# A helical minibinder against a Chloroflexota cupin

## The starting interface

The starting design is a 69-residue, three-helix minibinder that lays its third helix across a cupin domain-containing protein from a Chloroflexota bacterium. All structures and effects on binding described here come from computational prediction, not laboratory measurement.

Target sequence: MPQSIRRVITGFDDAGKSVVVDDGLSASTVTIDQIKFARTGIWQLDEPPTDTSAGSEPSGGSIPMTPAAGGMTFMIVELAPDASISRELDMAALGQEMTSKVPGMMQALDPSKGVGMHKTETIDFITVVSGEVFLKLDGGEEVHLKAGDLVVQRGTWHAWRNRSSEPCILSAVMVSAKGPDSA

Starting binder: MMTLKEFLRNLTPEEREYLEKMLDKYIENNGLDASDRIDFDDEDLPDKIDFDLFFFLAMAYLQFKEQNQ

Computed backbone of the complex, before any changes:
């Protein structure tokens, strides 16, 4: 079961005074239950912001794999231990969940490069909030990360491997950017 | 709903051929020993596959099905 995520949003009232406009649990958690993968959308920009009023909270039952071109997405990712995932999968249901809940996820993956190996047209600013995880690159290099560690993921092939017995929570800001193959 | 055993037994010839080719790439890309090659006809296969290989098979199959819809 994914952890509840508190989100605080500030803004301005009608008189221009700084206020808290929302303080509560985010309702925008999307889970692919069979692989125990969860993403909680916090805020998104669909284009470069022109002022501080830009952006919206994610809504609906899906969070695309990447932000819109020119946009960004702020989210929390929960990674269950690899060992906790059942080997009895409903393949048709899994395919539908991936496509409907995380559009673009299937297309970002290259299974021949390893478990969870994917690439996105983004620069990702990542903090390990809790737990631990291995960042694996397609050349085989791995980095062991613990709570408090930071990653700048520059559009490379990568996978997150949770070889511990506890969930890993990542905070991620994904910023749309063309990779070297697209530029 | 299929178990891994049922999934592997119900592969079409086209699906199996695709997965065998992808397995060869997976073995090469991940620095695995060629002697670890699996036999898709082995009825004990679900018990012999580690998580990594299992997840590879699942994802490769789903991509094949999506691309051939």
């Amino acid at each position: 079961m994914p952890q509840s995520i508190r989100r605080v949003i500030t803004g301005f009232d009608d008189a221009g005074k700084s206020v808290v406009v929302d303080d509560g649990l985010s309702a925008s958690t999307v889970t692919i239950d069979q692989i125990k993968f969860a993403r909680t959308g916090i805020w998104q920009l669909d284009e470069p912001p022109t002022d501080t009023s830009a952006g919206s909270e994610p809504s609906g039952g899906s969070i695309p794999m990447t932000p819109a071109a020119g946009g960004m997405t702020f989210m929390i990712v929960e990674l269950a231990p690899d060992a906790s995932i059942s080997r009895e999968l409903d393949m048709a249901a899994l395919g539908q969940e991936m496509t409907s809940k995380v559009p673009g996820m299937m297309q970002a993956l290259d299974p021949s490069k390893g478990v969870g190996m994917h690439k996105t047209e983004t620069i990702d600013f990542i903090t390990v909030v809790s737990g631990e995880v291995f960042l694996k690159l397609d050349g085989g290099e791995e980095v062991h990360l613990k709570a408090g560690d930071l990653v700048v993921q520059r559009g490379t092939w990568h996978a997150w491997r949770n070889r511990s017995s506890e969930p890993c929570i990542l905070s991620a800001v994904m910023v749309s950017a063309k990779g070297p193959d697209s530029a | 709903m299929m178990t891994l055993k049922e999934f592997l037994r119900n592969l079409t010839p086209e699906e199996r051929e695709y997965l065998e080719k992808m397995l060869d790439k997976y073995i090469e890309n991940n620095g695995l020993d060629a002697s670890d090659r699996i036999d898709f006809d082995d009825e004990d296969l679900p018990d012999k596959i580690d998580f990594d290989l299992f997840f590879f098979l699942a994802m490769a199959y789903l991509q094949f099905k999506e691309q051939n819809q």

Along helix 3, the binder's Phe51, Phe54 and Phe55 rest on target loops that include Ile85, Leu89 and Val115, and its Asp52 forms a salt bridge with target Arg161. Further along, binder Met59 and Leu62 meet a greasy, helical surface around target Met91, Leu94, Met98 and Met106. Helix 2 approaches target Ser112 through Met22, Tyr26, Asn29 and Asn30. Each mutant is compared with the parent sequence, meaning the best design up to that point.

## Helix 3 and its surroundings

The first mutant, M2I with A60S, is predicted to neither help nor hurt binding. Binder Met2 only grazes target Leu89 and Asp90, and isoleucine makes no lasting contact. Alanine and serine at position 60 both just brush target Pro111, so little is at stake. The parent sequence stays.

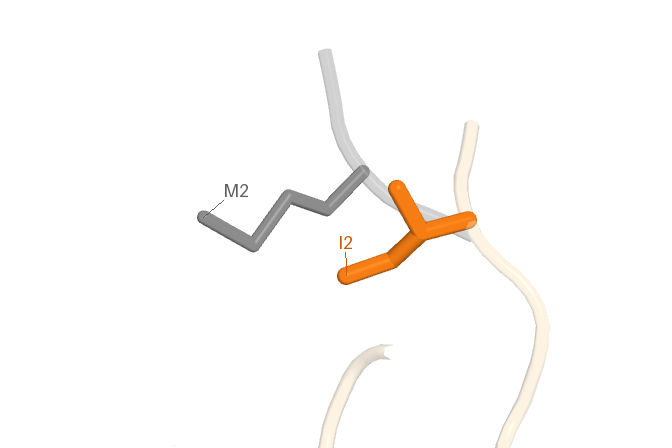
M2I, with the old binder laid onto the new pose and no target residue near enough to draw; close-ups show old side chains in gray, new ones in orange and target residues in blue. In every panel, a dashed line is a polar contact in that particular model; the text goes by what most predictions agree on, which may be fewer bonds.

With N30F, F55K and L62V, binding is expected to fall sharply, and the complex cannot be modelled reliably. The parent's Asn30 hydrogen-bonds to the backbone of target Ser112, its Phe55 lies against target Ile35 and Val115, and its Leu62 sits among target Met91, Leu94, Gly95 and Met106. Removing an amide, putting a charge on a nonpolar surface or shortening the leucine could each be costly.

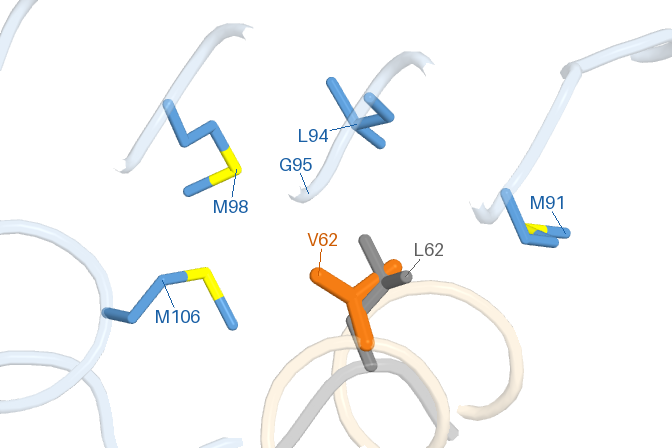
L62V beside target Met91, Leu94, Gly95, Met98 and Met106.

When F51K and E66V are introduced, predicted binding improves. Binder Phe51 leans on target Asp82, Ile85 and Val115, whereas lysine hydrogen-bonds to the backbone of target Ala83 and Ile85 and lies along Arg87. Exposed carbonyls are natural partners for its amino group. Binder Phe55 gains contact with target Ile85 and Leu89, and Val66 offers target Met106 a greasier neighbor than glutamate. Either replacement may contribute, and both enter the parent sequence.

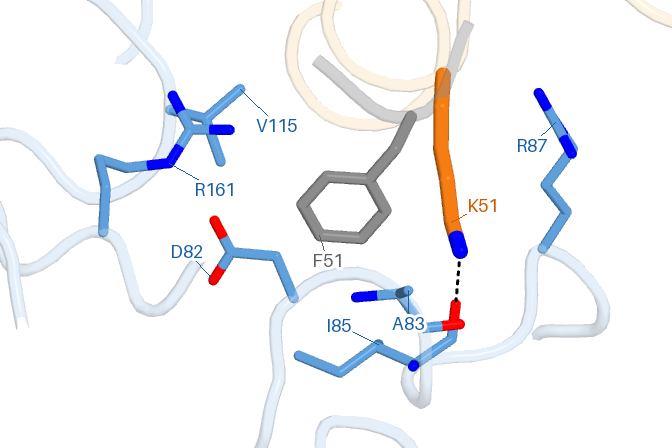
F51K with target Asp82, Ala83, Ile85 and Arg87.

Combining L4A with L62G badly hurts predicted binding, leaving no dependable model of the complex. Binder Leu4 has no persistent target contact here, so suspicion falls on position 62. Glycine removes the side chain covering target Met91, Leu94 and Gly95, and it also tends to destabilize helices.

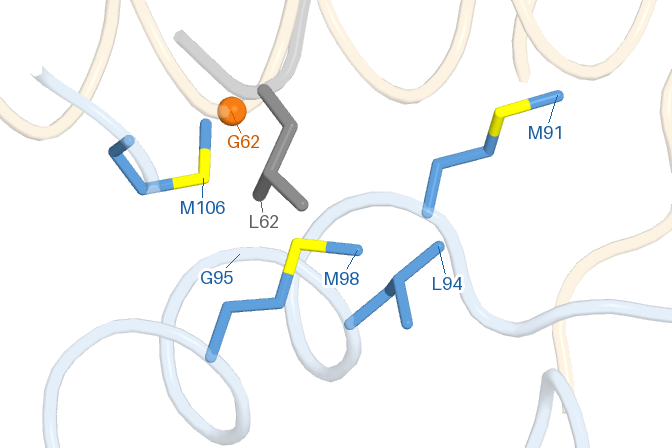
L62G facing target Met91, Leu94 and Gly95.

For L4A, D50S and F56V, binding is expected to stay level. Binder Val56 keeps target Pro111 and trades Ser112 for Gly114 and Val115, while position 50 only skims target Arg87 as either residue. That L4A is tolerated here further implicates L62G in the previous mutant. The parent is kept.

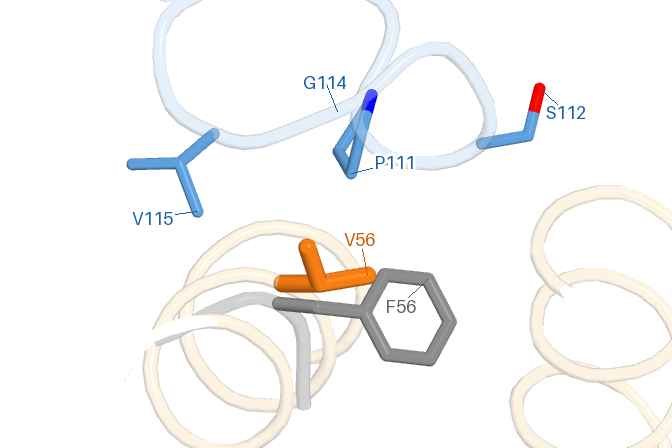
F56V near target Pro111, Ser112, Gly114 and Val115.

When K25M and L62R go in, modelled binding declines steeply and the binder's placement becomes uncertain. Its Lys25 hardly reaches target Ser112, so the arginine is the likelier cause: it brings a bulky, charged group to the nonpolar patch at target Met91 and Leu94.

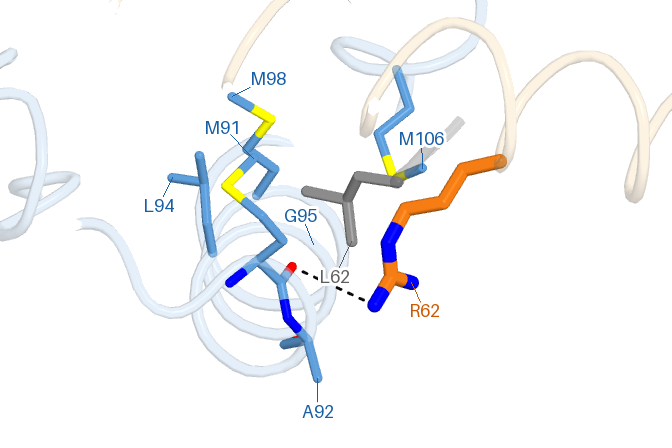
L62R beside target Met91, Leu94, Gly95 and Met98.

## The Ser112 loop and the neighboring helix 3 contacts

The mutant carrying Y26P, N29Y and N30R is predicted to bind far more weakly, with no trustworthy arrangement of the complex. In the parent, binder Tyr26 rests against target Ser112 and both asparagines hydrogen-bond to its backbone. Proline probably disrupts helix 2 just as larger side chains displace the amides, but these effects cannot be separated.

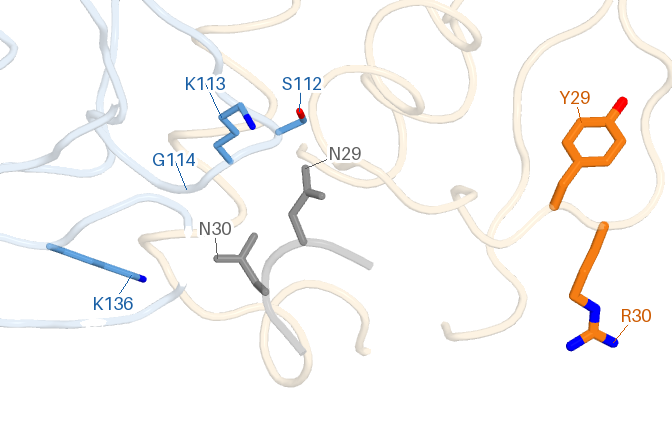
N30R and N29Y, laid onto the earlier design's pose, near target Ser112, Lys113, Gly114 and Lys136.

With F55E and L62F, binding is expected to drop a long way. Binder Phe55 covers target Ile85, Leu89 and Val115, whereas glutamate only grazes Leu89. Phe62 still reaches target Met91 but misses Leu94. The binder shifts, and its Ile49 and Lys51 lose their hydrogen bonds to the target. A charge at 55 and extra bulk at 62 are both plausible causes.

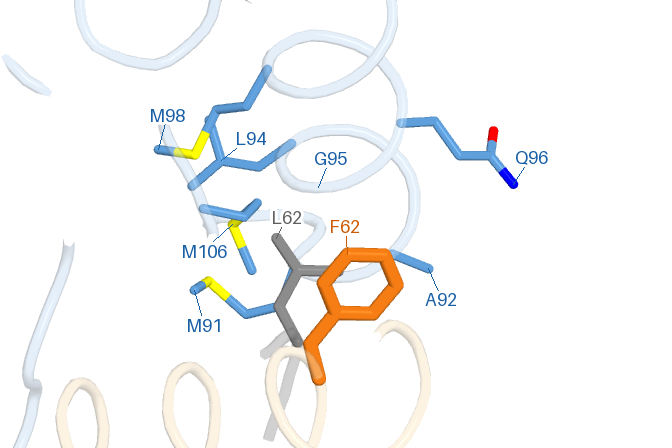
L62F among target Met91, Ala92, Leu94, Gly95 and Met106.

When N29L, K51H and F56V are introduced, predicted binding declines. Binder Leu29 touches target Ser112 and Lys113 but cannot make the asparagine's hydrogen bond. His51 keeps the bond to target Ile85 and loses the one to Ala83. Since F56V was tolerated earlier, the lost polar contacts are the better explanation.

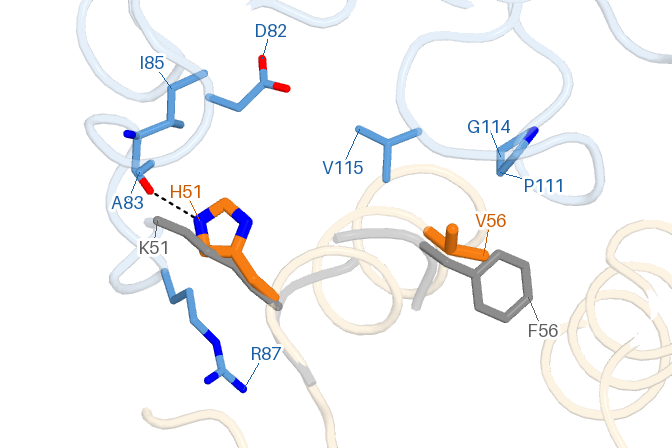
K51H and F56V with target Ala83, Ile85, Arg87, Pro111 and Gly114.

Together, Y18F, D44N and Q63V make no real difference to computed binding. Binder positions 18 and 44 stay clear of the target. Val63 gives up glutamine's hydrogen bonds to the backbone of target Met106 and Leu109 and meets Pro111 instead, while binder Asn30 loses its bond to target Ser112. Nonpolar contact may compensate, but the parent sequence is unchanged.

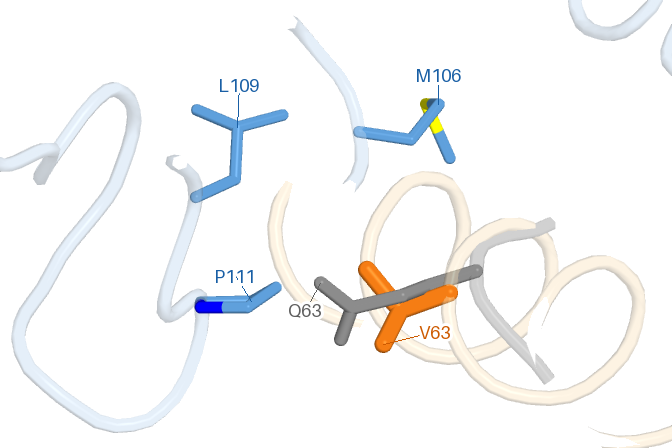
Q63V beside target Met106, Leu109 and Pro111.

With I49V, F55L and V66A, binding is expected to decrease. Position 49 bonds to target Arg87 through its own backbone, which valine preserves. Binder Leu55 retains target Ile85 and Val115 but loses Leu89, and Ala66 scarcely reaches target Met106. The smaller side chains probably leave these greasy surfaces less well covered.

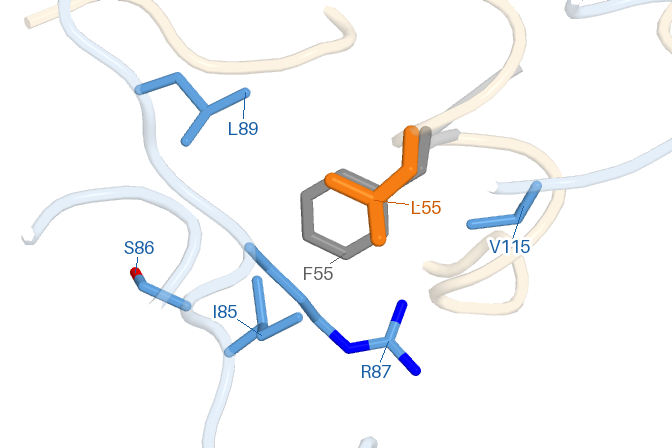
F55L near target Ile85, Arg87, Leu89 and Val115.

## Around Met91 and Ser112

When F7T, L23A and P46V are introduced, modelled binding improves. None of the old side chains holds a steady target contact in this parent. Thr7 just brushes target Met91, Val46 brushes target Arg87, and Ala23 stays away, so direct contacts explain little. However, binder Met2 gains a backbone-to-backbone hydrogen bond with target Met91, and binder Leu4 now rests against that methionine. The N-terminus may be settling differently. All three replacements join the parent sequence.

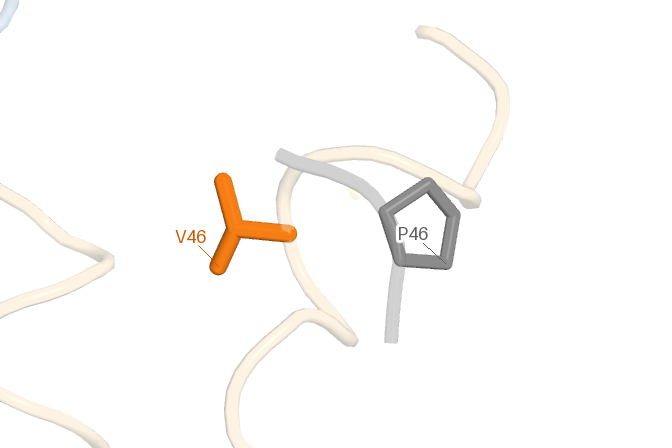
P46V, with the old binder laid onto the new pose and no target residue near enough to draw.

The pair K25R and Y61F neither helps nor hurts predicted binding. Binder Arg25 forms a salt bridge with target Asp110, perhaps worth little at an exposed edge. Phe61 meets target Met91 as tyrosine does, suggesting the hydroxyl is dispensable. Neither is carried forward.

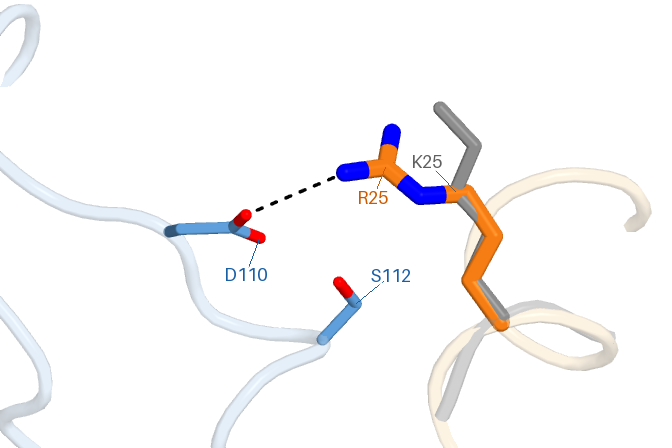
K25R near target Asp110 and Ser112.

With L4A, K5R and N30E, binding is expected to fall sharply. Binder Ala4 still touches target Met91 and adds a backbone bond with Leu89, while Arg5 and Glu30 form salt bridges with target Glu88 and Lys136, respectively. But target Ser112 loses its backbone bond to position 30, its side-chain bond to binder Asn29 and its contact with binder Tyr26. The new ion pairs seem a poor exchange for that grip.

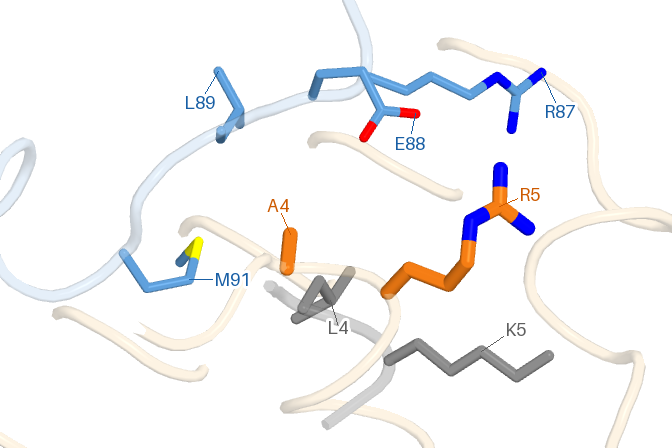
L4A and K5R beside target Arg87, Glu88, Leu89 and Met91.

When K25E and A58V go in, predicted binding holds steady, and the parent stands. Position 25 only skims target Ser112 with either charge. Binder Val58 keeps target Met91 and adds Leu89, so there appears to be room for it, though no evident benefit.

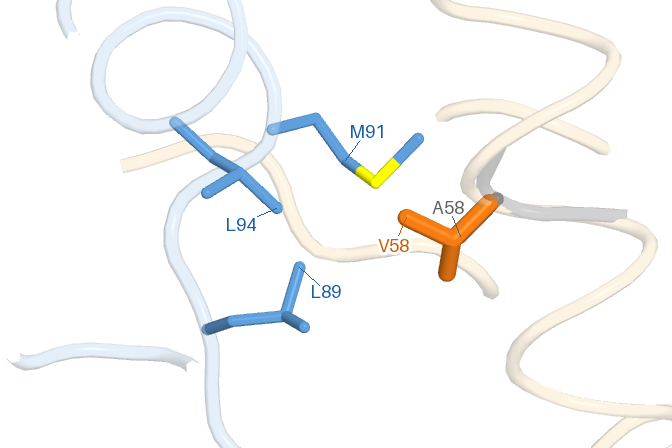
A58V against target Leu89, Met91 and Leu94.

The combination of L4F and Y26F greatly hurts computed binding. Binder Phe4 keeps target Met91 and gains a backbone bond with Leu89. Phe26, though, leaves target Ser112 and only grazes Val115. Binder Asn29 and Asn30 lose hydrogen bonds to Ser112, and binder Phe55 loses target Val115. Either the missing hydroxyl or the added bulk at position 4 could be displacing the binder.

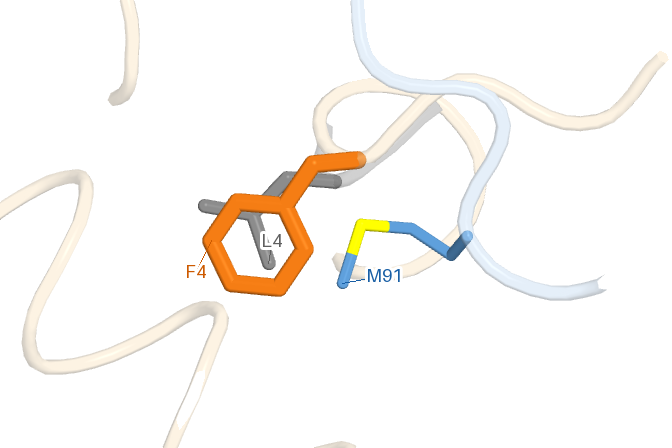
L4F beside target Met91.

With L4A, A60S and L62G, binding is expected to decrease. Binder Gly62 makes only fleeting contact with target Met91, Gly95 and Met106, Ser60 loosens from target Pro111, and Val66 loses target Met106. The penalty is milder than with L4A and L62G in the earlier parent, perhaps because binder Ala4, Thr7 and Leu8 now cover target Met91.

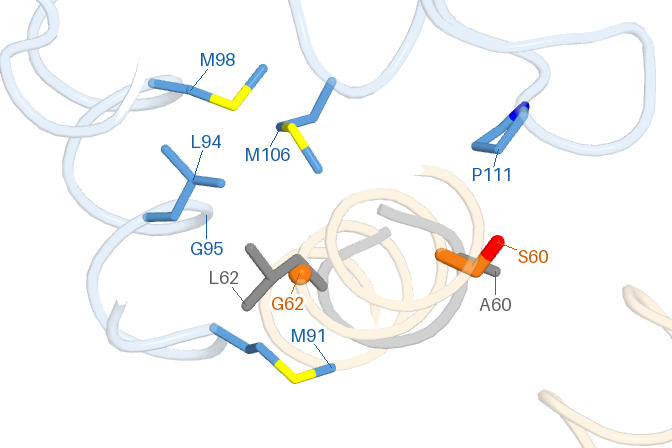
L62G and A60S facing target Met91, Leu94, Gly95, Met106 and Pro111.

## The complex as a whole

The best design carries F7T, L23A, P46V, F51K and E66V. It is predicted to bind far better than the starting design, and its interface is modelled with confidence.

Final binder: MMTLKETLRNLTPEEREYLEKMADKYIENNGLDASDRIDFDDEDLVDKIDKDLFFFLAMAYLQFKVQNQ

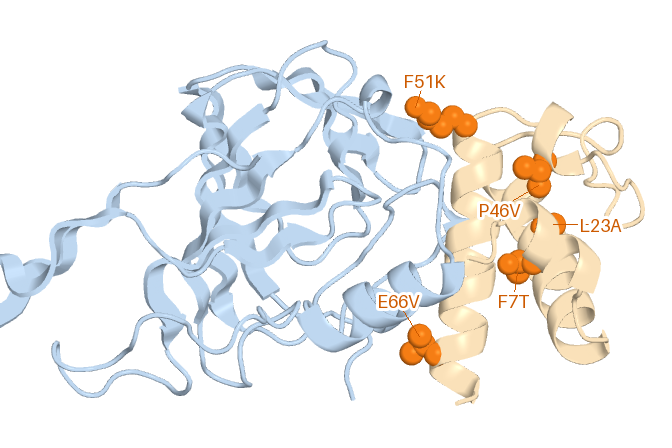
The final complex, with the target in pale blue, the binder in pale orange and side chains that differ from the start as orange spheres.

## What this target wants

The predictions favor nonpolar side chains fitted to the target's greasy surfaces: leucine at binder position 62 against Met91, Leu94 and Gly95, and phenylalanine at 55 over Ile85, Leu89 and Val115. Every mutant altering either is predicted to bind worse, although each carries other replacements too. Valine at 66 suits target Met106, and the binder's N-terminus adds cover for target Met91.

Around that core, the models favor hydrogen bonds to the target's backbone, from Lys51 to the stretch around Ala83 and Ile85, and from Asn29 and Asn30 to Ser112, with Tyr26 alongside. Binder Asp52 pairs with target Arg161 but is never varied. Positions 25, 56, 58, 61 and 63 appear more forgiving.

The predictions argue against charge or a change of size at 55 and 62, proline in helix 2, and giving up the hold on target Ser112 for peripheral salt bridges.